# Reading a nanobody interface on a Thermofilum thioredoxin domain

The surface covered by the binder consists of a β-strand, a short loop and one face of the helix that follows. It belongs to a thioredoxin domain-containing protein from Thermofilum, and the binder is a nanobody. All structures and binding outcomes here are computational estimates, and none has been measured.

Target sequence: MRGTERLEEGLSQNGVYVYGAGRWVLSEKIPLDADGFYVVYFSNTMCGACRKFNETWFKLTKELSGATFVVVLCDWFARSCRSETAKRLFEIFDVHVSPTLVFLVRENGKITRMYKHEGTITAEGFLAVFDAFKRALGEK

Starting nanobody: EVQLVESGGGQVETGGSLRLSCQASGSLSSLYLVAWFRQRPGKEREFVATIMSSDGSTTYGSSVKGRFTISRDNAKSTVYLQMNSLKPEDTAVYYCYAALRRSESWGQGTQVTVSS

Residues are numbered sequentially along each chain, without an antibody numbering scheme. Mutations are always in the nanobody. Each variant is compared with the parent, the best design up to that point.

## Contacts along the helix and loop

What happens when T50A and E104G are made together? T50 in CDR2 rests against the target's A132, while E104 in CDR3 lies against I121 and T122 in the target's loop and hydrogen-bonds to T122, including its backbone.

The variant is predicted to bind far more weakly, and no reliable complex emerges. Glycine has no side chain to make the bonds of E104, which is a plausible cause, although T50A may contribute.

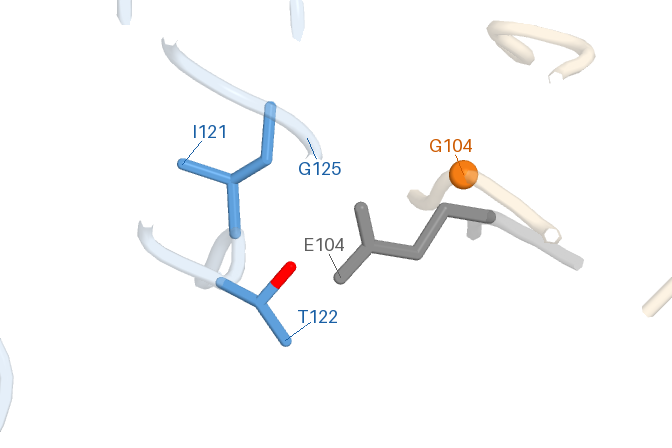
E104G near the target's I121, T122 and G125, with the old side chain in gray, the new in orange and target residues in blue. Here and below, any dashes link polar atoms that lie close in one sampled model; a bond that most other predictions lack is treated as absent in the text.

How does the pair A35G and Y97F fare? A35 in CDR1 has no consistent contact with the target, and Y97 in CDR3 sits against G125 and A128 of the target's helix.

Computed binding drops sharply, leaving the binder's position uncertain. Phenylalanine lacks the tyrosine hydroxyl, and glycine could loosen the nanobody's fold, but the two effects cannot be separated here.

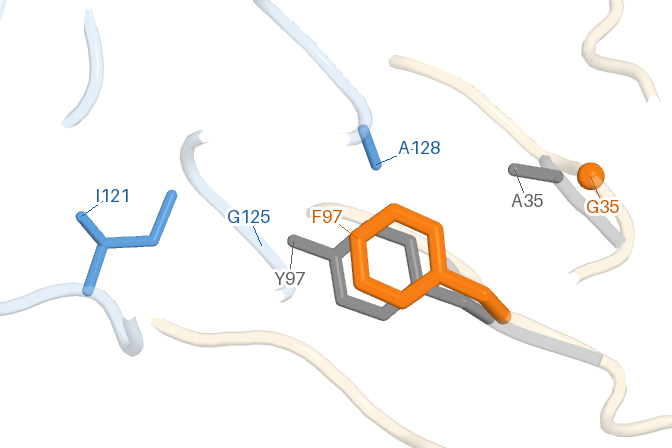
Y97F and A35G, placed on the parent's pose, with the target's I121, G125 and A128.

L33 in CDR1 touches the target's V129. What does L33D do?

It is predicted to be strongly deleterious, with no dependable binding pose. Aspartate puts a charge where two hydrophobic side chains met, and shielding that charge from water is probably costly.

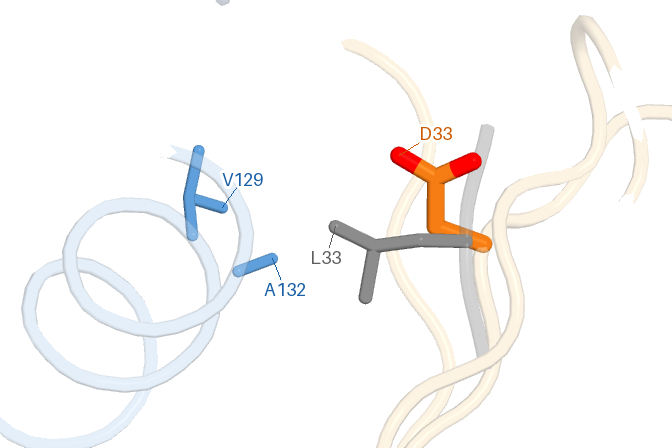
L33D, placed on the parent's pose, beside the target's V129 and A132.

## CDR3 and the target's strand

The backbone of L100 in CDR3 hydrogen-bonds to the target's Y115 and H117. What is the effect of L100M?

The mutation is predicted to be neutral, and the parent is retained. M100 makes the same bonds, as one might expect of a contact that runs through the main chain.

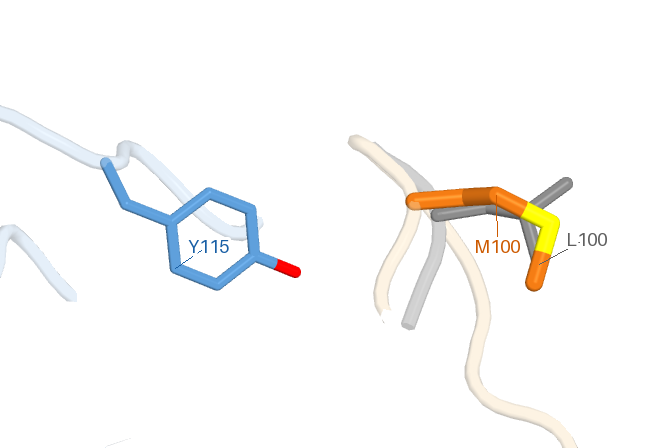
L100M beside the target's Y115.

What follows from combining R101P with E104S? R101 in CDR3 lies against the target's E118, forming a salt bridge and a backbone-to-backbone hydrogen bond, though it is also near the positive K116. E104 holds the target's loop at I121 and T122.

The modelled interface deteriorates severely, and no convincing arrangement is found. Proline has neither a charge nor a backbone NH, and serine may be too short to replace glutamate. Either change could be responsible.

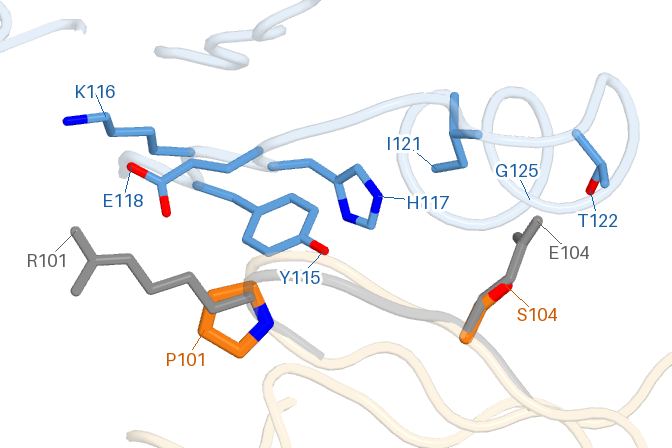
R101P and E104S, placed on the parent's pose, with the target's Y115 to E118, I121 and T122.

## CDR1, CDR2 and neighboring CDR3 positions

Y32 in CDR1 contacts the target's M114 and Y115 and hydrogen-bonds to the M114 backbone, while M52 in CDR2 only grazes the target's R113. How do Y32F and M52L perform together?

Computed binding is about the same, so neither is carried forward. F32 gives up the hydrogen bond and settles among the target's Y115, V129 and F133, and L52 meets A132. Elsewhere, the binder's L33 gains contact with A128 and F37 with E124, while F47, T50 and T59 lose contact with R135, A132 and A136, respectively. The gains and losses may roughly cancel.

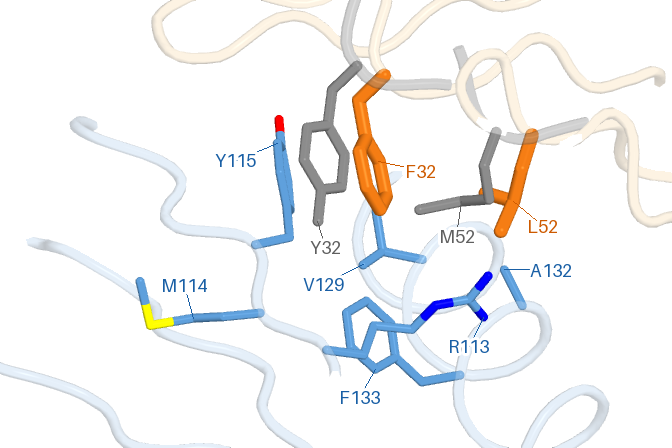
Y32F and M52L among the target's R113, M114, Y115, V129, A132 and F133.

What comes of T59L with L100A? T59 in CDR2 touches the target's R135 and A136, and L100 bonds to the target's strand through its backbone.

This variant is predicted to bind more tightly and becomes the parent. L59 lies against D131 and R135, and A100 keeps the backbone bonds. The binder's Y32 gains contact with V129, L33 with A128 and F37 with E124. Its F47–R135 and T50–A132 contacts disappear, along with a salt bridge from its K65 to the target's E139. Leucine may suit the aliphatic stem of R135, but the benefit cannot be assigned to either mutation alone.

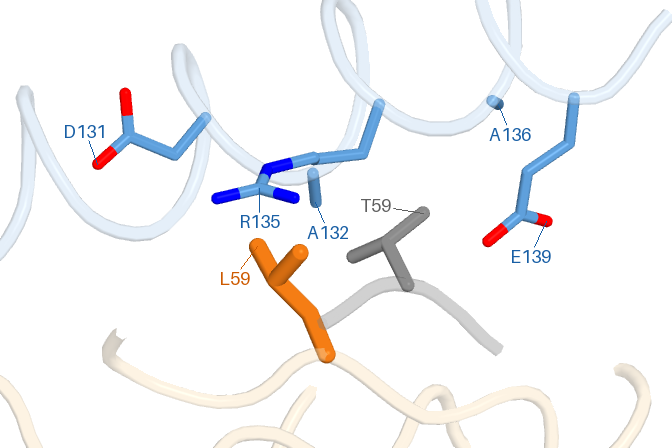
T59L beside the target's D131, A132, R135, A136 and E139.

In this parent, Y32 nestles among the target's Y115, V129 and F133, and R102 in CDR3 lies against the target's E118 in a salt bridge. What do Y32W and R102Y do together?

Predicted binding is much weaker, with no trustworthy pose. Tryptophan could crowd the hydrophobic patch, and tyrosine removes a charge that complements E118. This pair alone cannot distinguish those explanations.

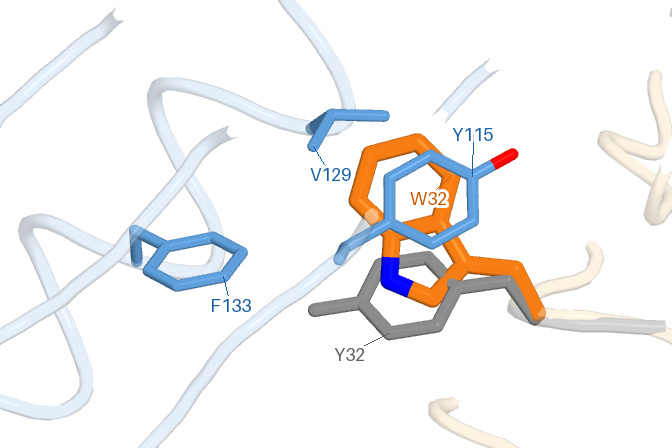
Y32W, placed on the parent's pose, with the target's Y115, V129 and F133.

M52 now rests against the target's A132. What is the effect of M52L by itself?

Computed binding goes up, and L52 is carried forward. The leucine only brushes A132, so the contacts do not explain the gain. It was also part of a pair predicted to be neutral, where Y32F or the different parent may have masked its effect.

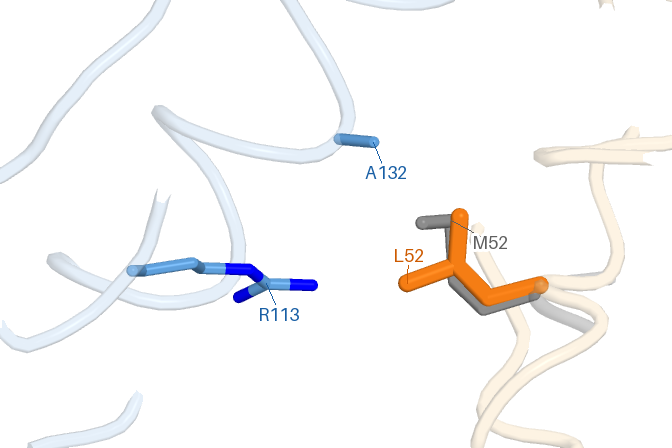
M52L near the target's R113 and A132.

How does R102Y behave alone, replacing the arginine that pairs with the target's E118?

The mutation is predicted to be highly deleterious, and the complex cannot be modelled reliably. Loss of the positive charge or a poor fit of the ring could be the cause. R102Y may therefore account for the result with Y32W, which leaves the effect of tryptophan unknown.

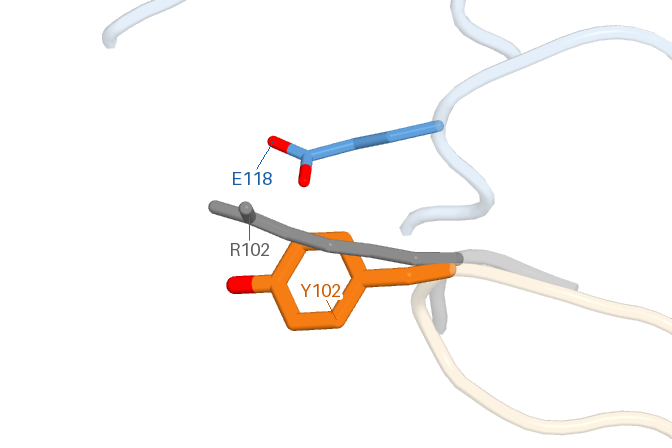
R102Y, placed on the parent's pose, beside the target's E118.

S103 in CDR3 makes only slight contact with the target's H117. What does S103G do?

The modelled interface improves, and this variant becomes the parent. G103 lightly touches H117 and E118, while the neighboring R102 loses its salt bridge to E118. Glycine may let the loop adopt a more favorable backbone shape. That salt bridge appears dispensable in this setting, so its loss may not be the whole explanation for R102Y.

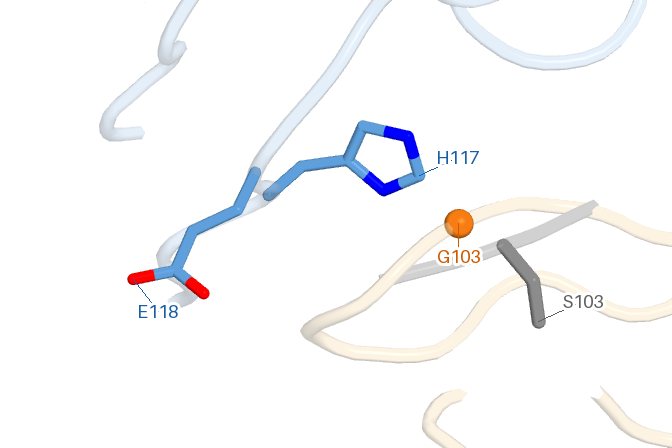
S103G near the target's H117 and E118.

## Side-chain size and charge across the interface

Y97 in this parent lies over the target's G125. What happens with Y97I?

Computed binding falls steeply, and the binder has no well-defined placement. A glycine leaves a flat spot on a helix that a ring can cover, and the shorter, branched isoleucine probably cannot do the same. The tyrosine hydroxyl may matter too, since Y97F was also part of a pair predicted to be deleterious.

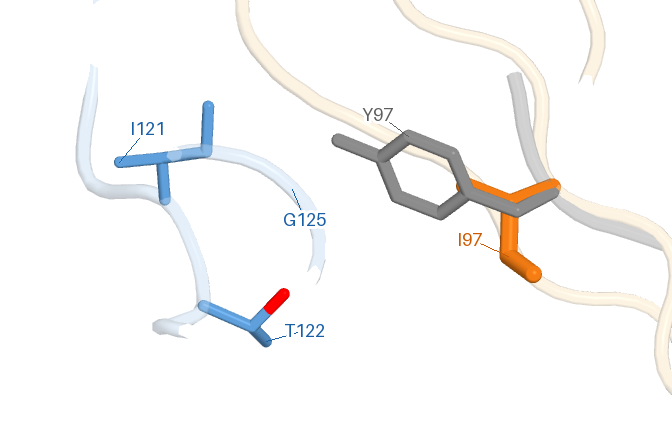
Y97I, placed on the parent's pose, with the target's I121, T122 and G125.

What is the result of Y32D, at the residue that contacts the target's Y115, V129 and F133?

The variant is predicted to bind much more weakly and yields no credible complex. Aspartate likely leaves this hydrophobic patch poorly covered while bringing a charge into it. Phenylalanine was tolerated alongside M52L, which suggests that the ring matters more than the hydroxyl here.

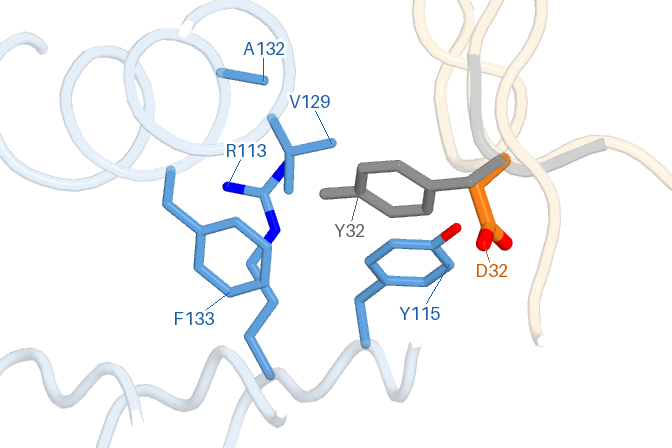
Y32D, placed on the parent's pose, among the target's R113, Y115, V129, A132 and F133.

G103 skims the target's H117 and E118. How does G103A compare?

Computed binding goes down, so glycine stays. A103 makes the same light contacts, and the salt bridge from the binder's R102 to E118 returns. Both serine and alanine rank below glycine, consistent with a loop shape that is easier to reach without a side chain.

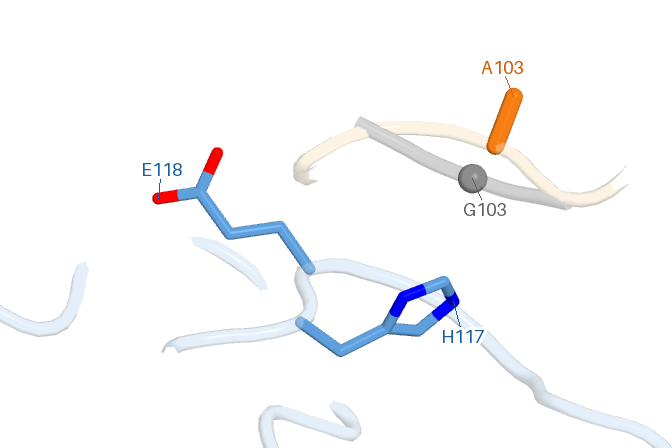
G103A near the target's H117 and E118.

L52 is only in glancing contact with the target's R113 and A132. What does L52F do?

The modelled interface deteriorates markedly. F52 finds no steady partner, and the binder's L33 loses contact with A128 and L59 with D131. New contacts from its F37 to A128 and R102 to E118, including the salt bridge, do not compensate. The rigid ring may fit less well than leucine or methionine and disturb the seating on the helix.

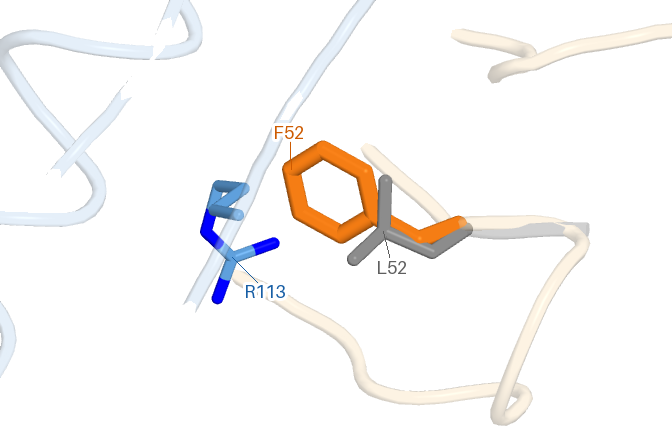
L52F and the target's R113, with the parent laid onto the variant's pose.

E104 lies against the target's I121 and T122 and hydrogen-bonds to T122, including its backbone. What is the effect of E104Q?

Predicted binding is far weaker, and the binder shifts. Q104 still touches and hydrogen-bonds to T122, but loses the backbone bond and the I121 contact. The binder's Y32 trades F133 for H117, and the target's E124 loses both its contact with F37 and a salt bridge that the parent makes through framework residue R45. Glutamine is close to glutamate in size, so the carboxylate itself probably anchors the loop. That also fits the variants carrying glycine or serine here.

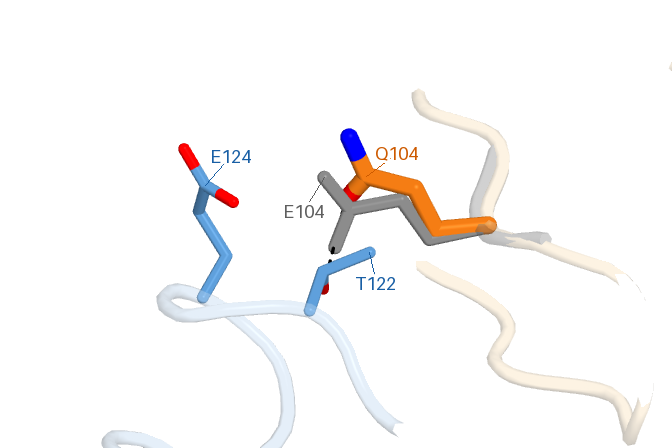
E104Q near the target's T122 and E124, with the parent laid onto the variant's pose.

What happens when Y97F is paired with A100D? Y97 covers the target's G125, and the A100 backbone bonds to the target's Y115 and H117.

The combination is predicted to be strongly deleterious, with no settled pose. Aspartate adds a charge where nonpolar residues are tolerated, and phenylalanine again removes the hydroxyl. Both variants containing Y97F fare poorly, which casts suspicion on it without isolating its effect.

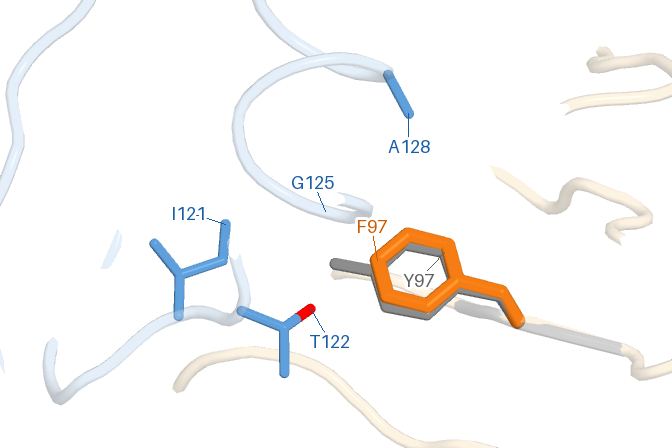
Y97F, placed on the parent's pose, with the target's I121, T122, G125 and A128.

How do L59W and Y97V fare together? L59 contacts the target's D131 and R135, and Y97 sits over G125 on the same helix.

Computed binding drops a long way, and the nanobody adopts a different pose. W59 just reaches the target's M114, and V97 has no lasting contact. Valine probably shares the shortcomings of isoleucine, though the bulk of tryptophan may also displace the binder.

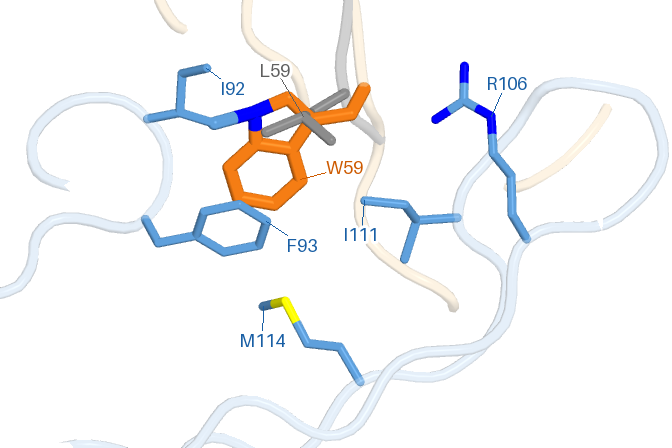
L59W with the target's I92, F93, R106, I111 and M114, with the parent laid onto the variant's pose.

## What this surface asks of a binder

The best design carries M52L, T59L, L100A and S103G. Its interface is modelled with confidence, and it is predicted to bind far more tightly than the starting nanobody.

Final sequence: EVQLVESGGGQVETGGSLRLSCQASGSLSSLYLVAWFRQRPGKEREFVATILSSDGSTLYGSSVKGRFTISRDNAKSTVYLQMNSLKPEDTAVYYCYAAARRGESWGQGTQVTVSS

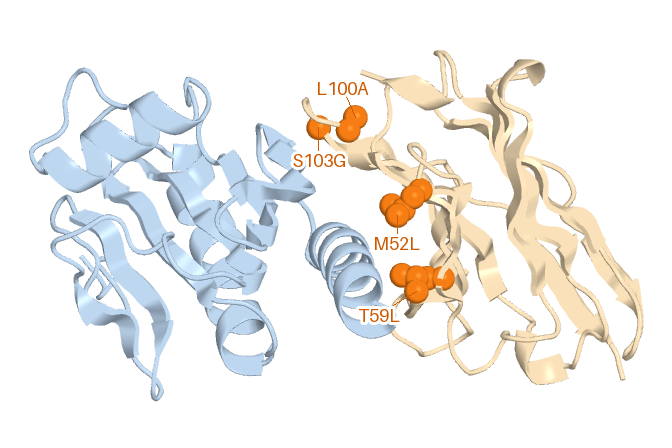
The whole final complex, with the target in pale blue, the binder in pale orange and side chains that differ from the start as orange spheres.

Along the target's helix and the adjoining strand, the predictions favor aromatic and aliphatic side chains. These are an aromatic ring at binder position 32 against Y115, V129 and F133, leucine at 33 against A128 and V129, and tyrosine at 97 over G125. Leucine is preferred at 52 and, with alanine at 100, appears to suit position 59 beside D131 and R135. The binder's framework residues F37, R45 and W106 gather around the target's E124, though none was mutated.

At the strand and loop, the predictions favor precise polar contacts from CDR3. Position 100 bonds to Y115 and H117 through its backbone and accepts several nonpolar side chains. R101 pairs with E118, and E104 grips T122, where even glutamine is a poor substitute. Glycine is preferred at 103, and arginine is worth keeping at 102 even without its salt bridge.

The changes to avoid, according to the predictions, are aspartate at 32 or 33, phenylalanine at 52, a branched aliphatic residue at 97, tyrosine at 102 and loss of the carboxylate at 104.